# Tuning a minibinder against a DUF4258 domain-containing protein

The target is a DUF4258 domain-containing protein from Rhodobacterales.

Target sequence: MDERDITTKMIFDVLRKGTLCGGVDEAKAKGDFKAKLTYQVPNRRHVGVVTVVKQSEKLIIVTVEWEDGK

Starting binder sequence: HEIIIEIDPVTLLEILKNFFGHLKSYAKSNPKSKKNIIKFVESLIKLLKKISKENGGEFSEEAKKLLKKLKKFKKKYKKKQ

Computed backbone of the complex, before any changes:
Amino acid sequence: MDERDITTKMIFDVLRKGTLCGGVDEAKAKGDFKAKLTYQVPNRRHVGVVTVVKQSEKLIIVTVEWEDGK
Amino acid sequence: HEIIIEIDPVTLLEILKNFFGHLKSYAKSNPKSKKNIIKFVESLIKLLKKISKENGGEFSEEAKKLLKKLKKFKKKYKKKQ
């Protein structure tokens, strides 16, 4: 899969430096909220990371993907 | 594609600082998302309270500073029309 090239370092760079984009919405589980961050990897495409802030008071990463065109 | 990564408290605080750094701009760009943004901020407040209690010293002081900023943002944002 294309996501095979996305490293843990890139994921955390997105989380620390990325911009919130169109993904602050209620997750399917009641009380959970998802948020999407994107970050431009130098000389590569943007990386998108979708997180969920869970009602059990933790943050998880649910999706990591390359973003075309943004 | 679900990814499970354990996030240490120091890194988590940095992530939450970044979320807060973008809240004002995100809220302006998404005016119809007011309820979701308020609920998201409430979720961040709960998470931040938990990690502040679980950790001490300078970490807890930094976490409380961010907590105050989030609460202030929530109050101001709820009053906007």

All structures and binding changes here are computed predictions, not measurements.

## Trial 1

Could you check whether swapping the binder's Ile4 to Glu and Ser43 to Leu gives the target a stronger partner than the starting design?

Yes, a stronger partner is predicted, and this variant becomes the reference. In the binder's second helix, Ser43 meets only target Val53, whereas Leu43 also reaches target Asp32, Phe33 and Gln55. Glu4, in the binder's opening loop, just grazes target Ile61. Better hydrophobic coverage by leucine is a plausible cause, but the swaps are not tested separately.

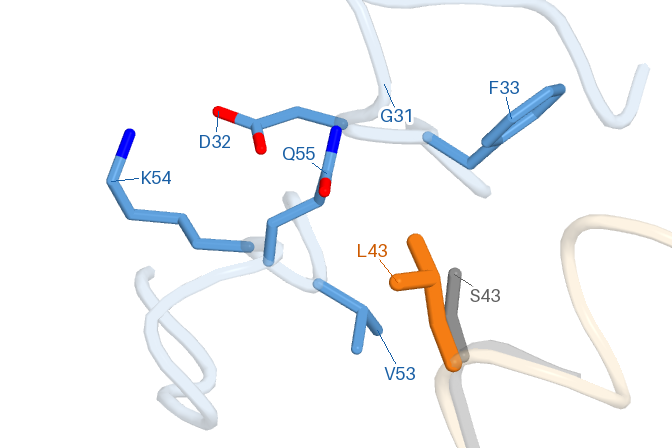
Ser43 to Leu, with the old side chain gray, the new one orange and target residues, including Asp32, Phe33, Val53 and Gln55, blue. In every panel, a dashed line is a polar contact in that particular model; the text goes by what most predictions agree on, which may be fewer bonds.

## Trial 2

Does the variant with His1 to Tyr and Glu14 to Lys hold the target more tightly?

Seemingly not; its predicted grip loosens. Binder His1 only skims the surface, while Tyr1 rests against target Glu3 and Val64. In the binder's first helix, Lys14 loses glutamate's salt bridge to target Arg16 and puts like charges together. Either swap could be responsible.

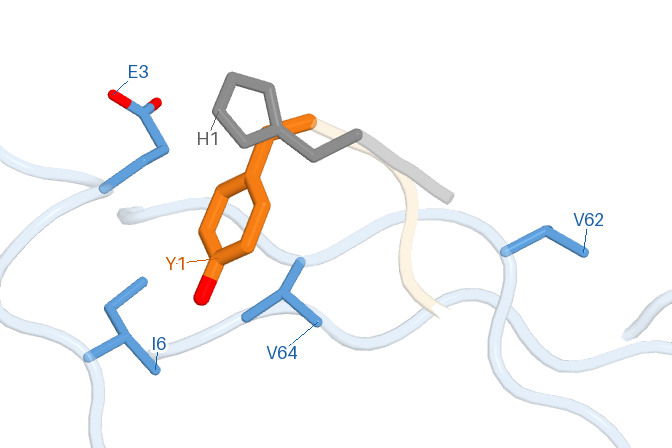
His1 to Tyr, near target Glu3, Val62 and Val64.

## Trial 3

Could Ile3 to Met and Glu14 to Val give the binder a tighter hold?

No, the modelled hold stays similar. Binder Met3 keeps the backbone hydrogen bond to target Ile61, and its packing shifts from target Val64 to Ile61. Binder Val14 still touches target Arg16 but cannot form a salt bridge, which suggests that bridge is dispensable.

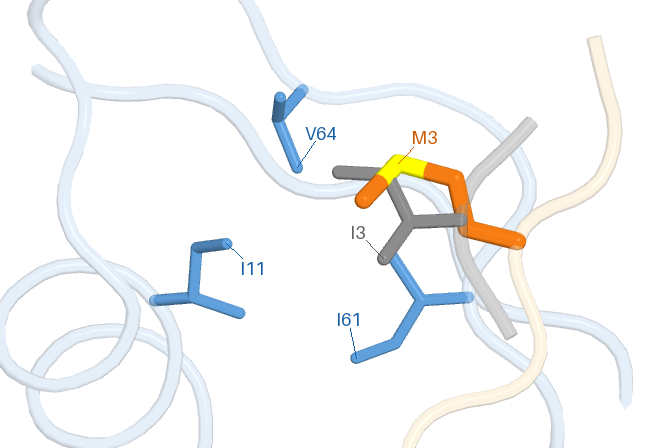
Ile3 to Met, with target Ile11, Ile61 and Val64.

## Trial 4

Should I prioritize Leu47 to Met when choosing which binders to make?

No, deprioritize it; predicted binding falls. Both side chains lie against target Glu57 and Lys58, but binder Leu43 loses target Asp32 and Phe33, and binder Leu44 loses target Val53. The longer, more flexible methionine may disturb how the second helix sits.

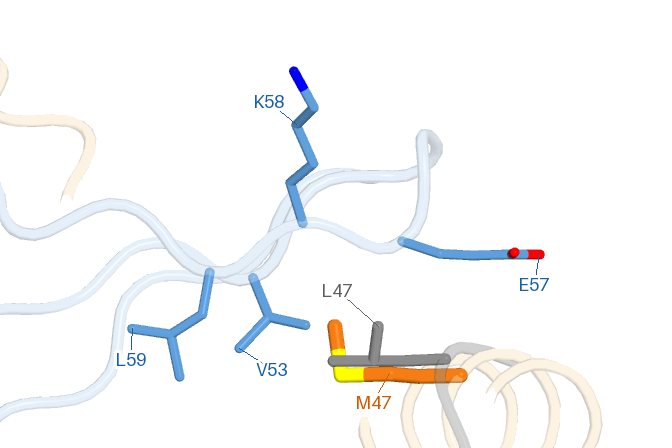
Leu47 to Met, beside target Val53, Glu57, Lys58 and Leu59.

## Trial 5

Do Phe20 to Leu and Gly56 to Glu give the target a stronger partner than the reference?

No, an equivalent one is predicted. Binder position 20 lies in the first helix and 56 in a loop. Neither makes lasting contact with the target before or after, which fits the result.

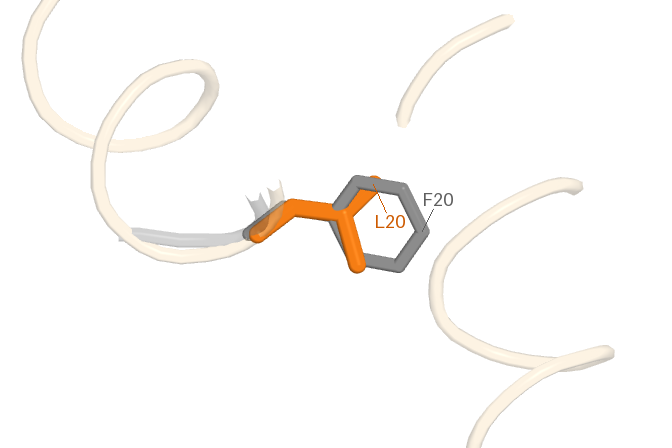
Phe20 to Leu, with no target residue close enough to show.

## Trial 6

Does the binder cling more tightly with Glu2 to Pro and Glu14 to Asp?

Seemingly not; its computed grip stays similar. Binder Pro2, which has no backbone amide hydrogen, loses the backbone bond to target Val62. The shorter Asp14 touches target Arg16 without a salt bridge. Neither interaction looks essential, though a new bond from binder Asn18 to that arginine's backbone may compensate.

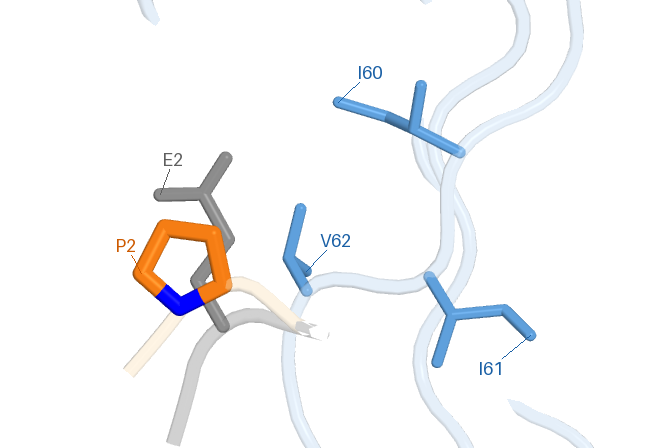
Glu2 to Pro, alongside target Ile60, Ile61 and Val62.

## Trial 7

Could Lys39 to Tyr and Leu43 to Lys tighten the binder's hold?

No, the predicted hold is far looser. Binder position 39 stays against target Phe33. Binder Lys43 bonds to the backbone of target Gly31 but gives up leucine's contacts with target Asp32 and Gln55. A charge beside the target's hydrophobic Phe33 and Val53 may be costly, although the tyrosine could contribute.

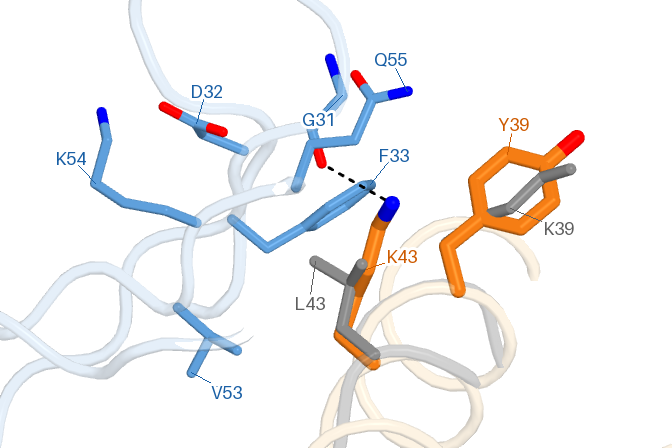
Leu43 to Lys and Lys39 to Tyr, near target Gly31, Phe33 and Val53.

## Trial 8

Should a binder with Leu23 to Lys and Lys39 to Met get priority?

There is no particular reason; expected binding is essentially unchanged. Binder position 23 loses only a faint touch on target Leu20. Binder Met39 leans on target Phe33 as lysine does, so that contact seems not to need a charge.

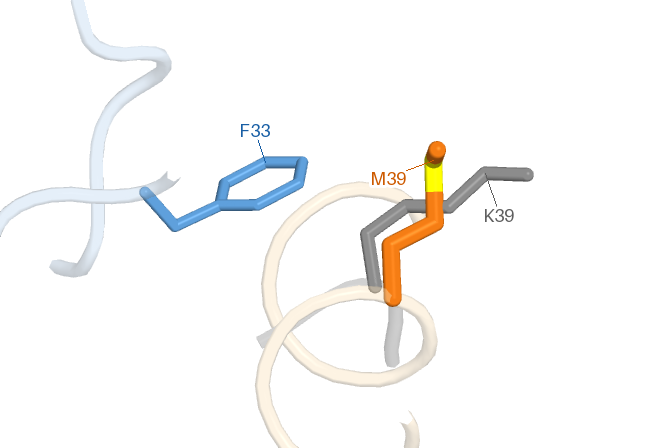
Lys39 to Met, next to target Phe33.

## Trial 9

Could you check whether His1 to Tyr alone gives the target a stronger partner?

No, it gives a weaker one in the prediction. Binder Tyr1 replaces glancing contacts with packing against target Glu3 and Val64, plus a backbone bond to the latter. These gains do not explain the decline. Binder Phe19 loses target Leu20, but that also happens without penalty in trials 6 and 8. The tyrosine could thus account for trial 2.

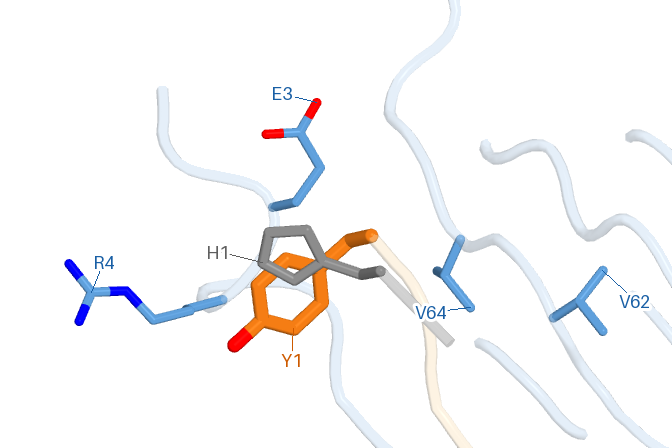
His1 to Tyr, with target Glu3, Arg4, Val62 and Val64.

## Trial 10

Does the variant with Asn18 to Leu and Tyr26 to Glu hold on more tightly?

Seemingly not; its modelled grip loosens. Binder Asn18 hydrogen-bonds to the backbone of target Leu15 and Gly18, which a leucine side chain cannot do. Binder Tyr26 covers target Leu20, Gly23 and Val24, whereas Glu26 finds no stable contact. Either loss along the first helix could matter.

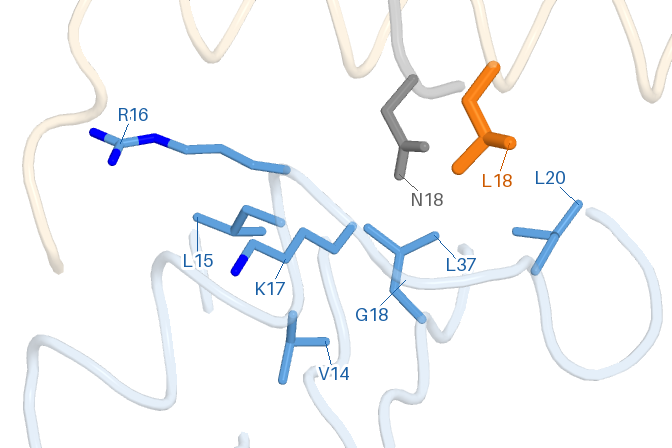
Asn18 to Leu, near target Leu15, Arg16, Lys17 and Gly18.

## Trial 11

Could Tyr26 to Leu give the binder a tighter hold?

Yes, a tighter hold is predicted, and the swap joins the reference. Binder Leu26 stays against target Leu20 and Gly23 while giving up tyrosine's packing and hydrogen bond with target Val24. Binder Asn36 now meets that valine. A smaller hydrophobic side chain may fit this patch better.

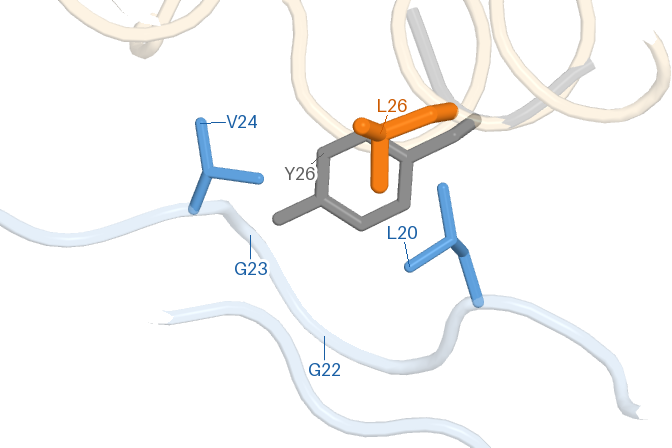
Tyr26 to Leu, beside target Leu20, Gly22, Gly23 and Val24.

## Trial 12

Should I move Lys69 to Arg up the list of binders to make?

There is no particular reason; computed binding is about the same. The swap preserves a positive charge in the binder's third helix, where neither side chain steadily engages the target.

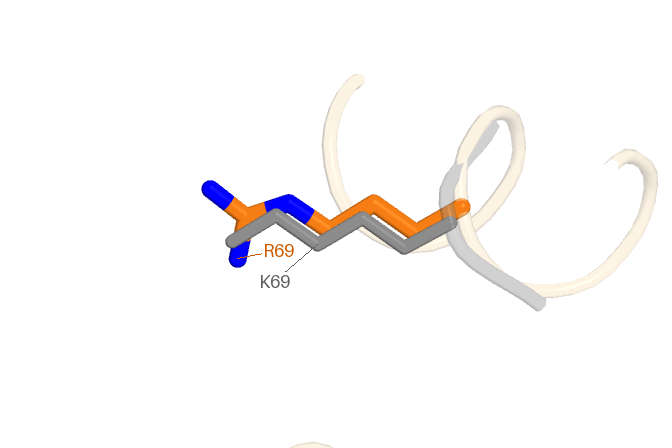
Lys69 to Arg, with no target residue near enough to draw.

## Trial 13

Do Ile3 to Leu and Leu47 to Val make the binder a stronger partner?

No, a weaker one is expected. Binder Leu3 keeps its backbone bond to target Ile61 but loses target Val64. The shorter Val47 no longer reaches target Lys58, and binder Lys50 loses its bond to the backbone of target Glu57. Both swaps thin the packing, so neither can be singled out.

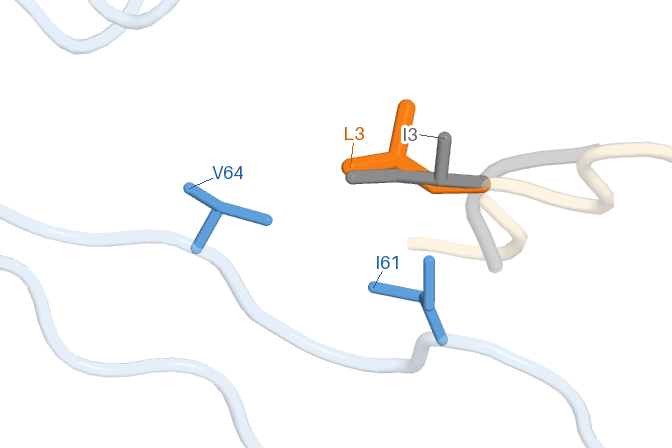
Ile3 to Leu, with target Ile61 and Val64.

## Trial 14

Does the binder grip more tightly with Ile3 to Tyr and Phe19 to Leu?

Seemingly yes, in the prediction, and both swaps enter the reference. Binder Tyr3 keeps isoleucine's contacts and adds target Val62 and Thr63, perhaps because a broad ring suits this strand. Binder Leu19 retains target Leu37 but loses Leu20 and Leu59, while binder Leu23 and Leu26 gain target Val24. The smaller residue may let the helix settle, but the credit cannot be divided.

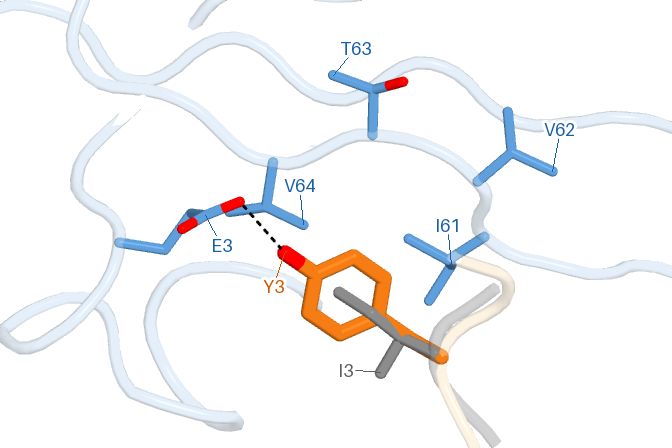
Ile3 to Tyr, along target Ile61, Val62, Thr63 and Val64.

## Trial 15

Could Ser33 to Gln strengthen the binder's hold?

No, the predicted hold stays similar. In the binder's second helix, Ser33 has no lasting contact, while Gln33 reaches target Gly23 and bonds to the backbone of target Val24. The cost of ordering and desolvating glutamine may cancel the gain.

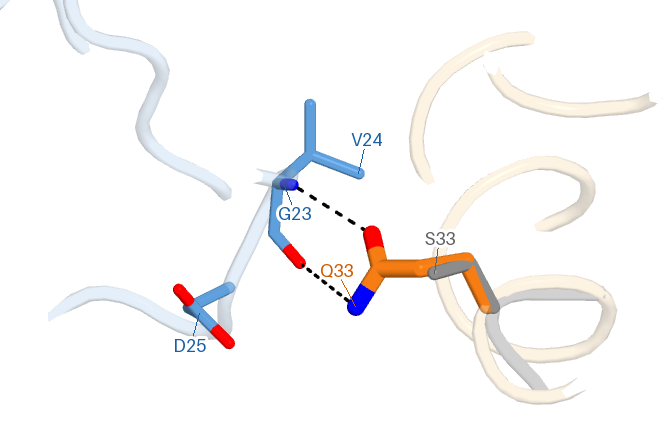
Ser33 to Gln, near target Gly23, Val24 and Asp25.

## Trial 16

Should I prioritize Leu47 to Met on the current reference?

No, deprioritize it; modelled binding falls. Binder Met47 adds target Val53 and Leu59 to leucine's contacts, yet binder Lys50 loses its bond to target Glu57. As in trial 4, methionine may unsettle its neighbours.

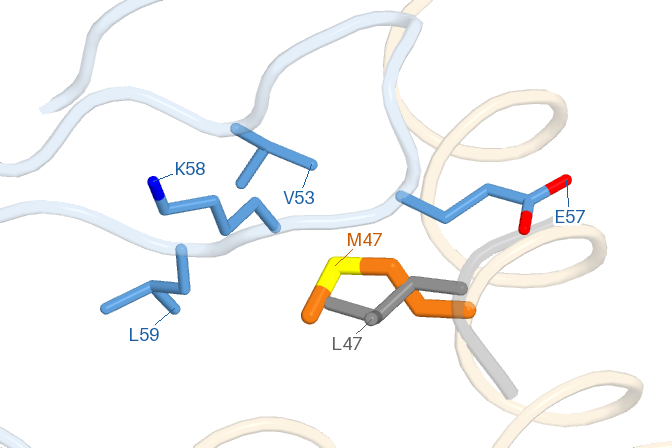
Leu47 to Met, among target Val53, Glu57, Lys58 and Leu59.

## Trial 17

Could you check whether Ile5 to Met and Lys39 to Gly give the target a stronger partner?

No, they give an equivalent one in the prediction. Binder Met5 keeps target Phe12 and adds Ile11 and Ile61, while binder Gly39 nearly loses target Phe33. The effects may cancel, or both may be small.

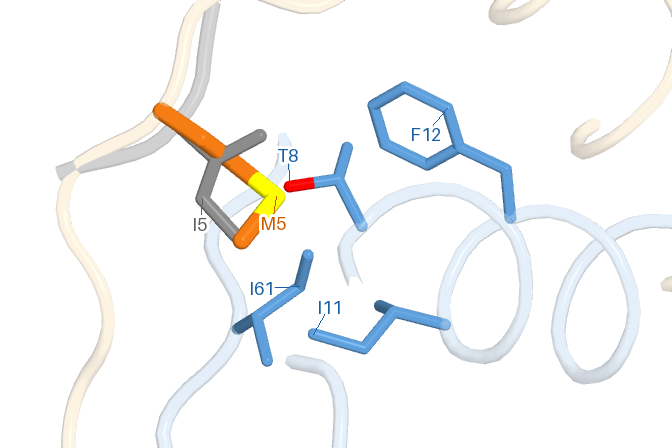
Ile5 to Met, with target Thr8, Ile11, Phe12 and Ile61.

## Trial 18

Does the variant with Ile37 to Val and Leu43 to Tyr hold the target more tightly?

Seemingly not; its predicted grip loosens greatly. Binder position 37 only brushes target Val24 either way. Binder Tyr43 keeps leucine's partners and adds hydrogen bonds to target Asp32, Val53 and Gln55. However, binder Tyr3 loses target Thr63 and Val64, and binder Leu12 loses target Leu59. The bulky ring may shift the whole binder, though it is not tested alone.

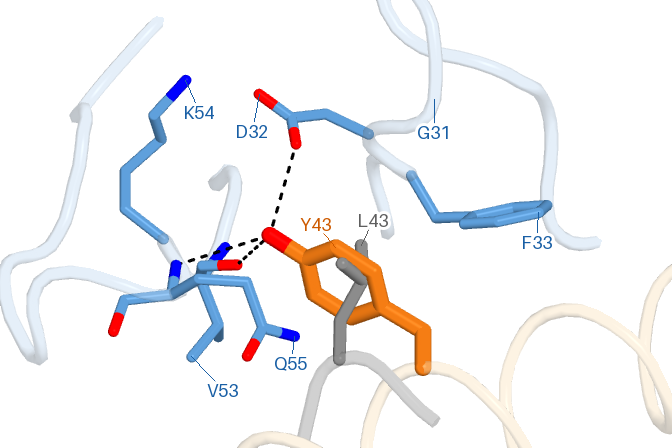
Leu43 to Tyr, beside target Asp32, Phe33, Val53 and Gln55.

## Trial 19

Could Leu26 to Tyr and Asn36 to Val give the binder a tighter hold?

No, the computed hold is looser. Binder Tyr26 trades target Val24 for Gly22, and binder Val36 loses asparagine's bond to the backbone of target Val24. This agrees with trial 11, although the lost bond may also count.

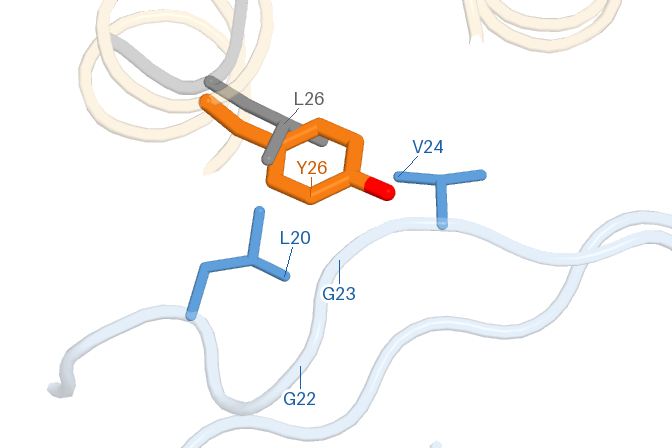
Leu26 to Tyr, near target Leu20, Gly22, Gly23 and Val24.

## What this target wants from a binder

The best design comes from trial 14 and carries Ile3 to Tyr, Ile4 to Glu, Phe19 to Leu, Tyr26 to Leu and Ser43 to Leu. It is predicted to bind far better than the start, with a confidently modelled interface.

Final binder sequence: HEYEIEIDPVTLLEILKNLFGHLKSLAKSNPKSKKNIIKFVELLIKLLKKISKENGGEFSEEAKKLLKKLKKFKKKYKKKQ

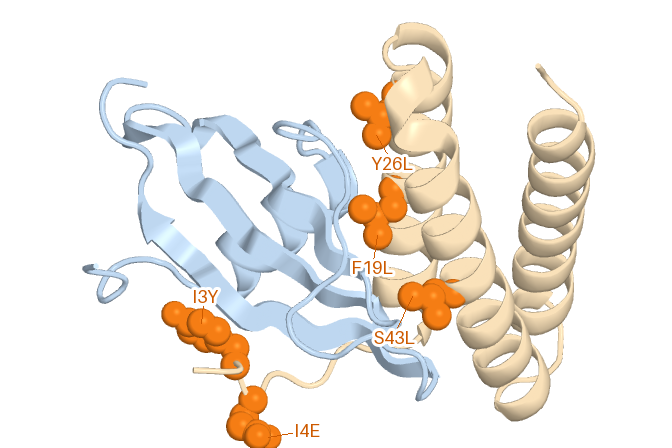
The final complex, with the target pale blue, the binder pale orange and side chains that differ from the start as orange spheres.

In the binder's opening loop, the predictions favor a backbone bond to target Ile61, with Tyr3 spread along that strand and hydrophobic residues at 5 and 7 against target Phe12.

In the first helix, they favor Leu26 over target Leu20, Gly23 and Val24, the only gain traced to a single swap. The best design also has Leu19 on target Leu37, and polar Asn18 and His22 bonding to the target's backbone.

In the second helix, they favor leucine at 43, which joins binder Phe40 on target Phe33 and Val53, and leucine at 47, against target Glu57 and Lys58. Binder positions 14 and 39 appear more tolerant.

The predictions disfavor Tyr1 and Met47 in the binder. Paired swaps also warn against Lys or Tyr at 43, Val at 47, Glu at 26, and hydrophobic replacements for Asn18 or Asn36. Extra contacts alone are a poor guide: a side chain seems to help only when it fits with the rest of the interface.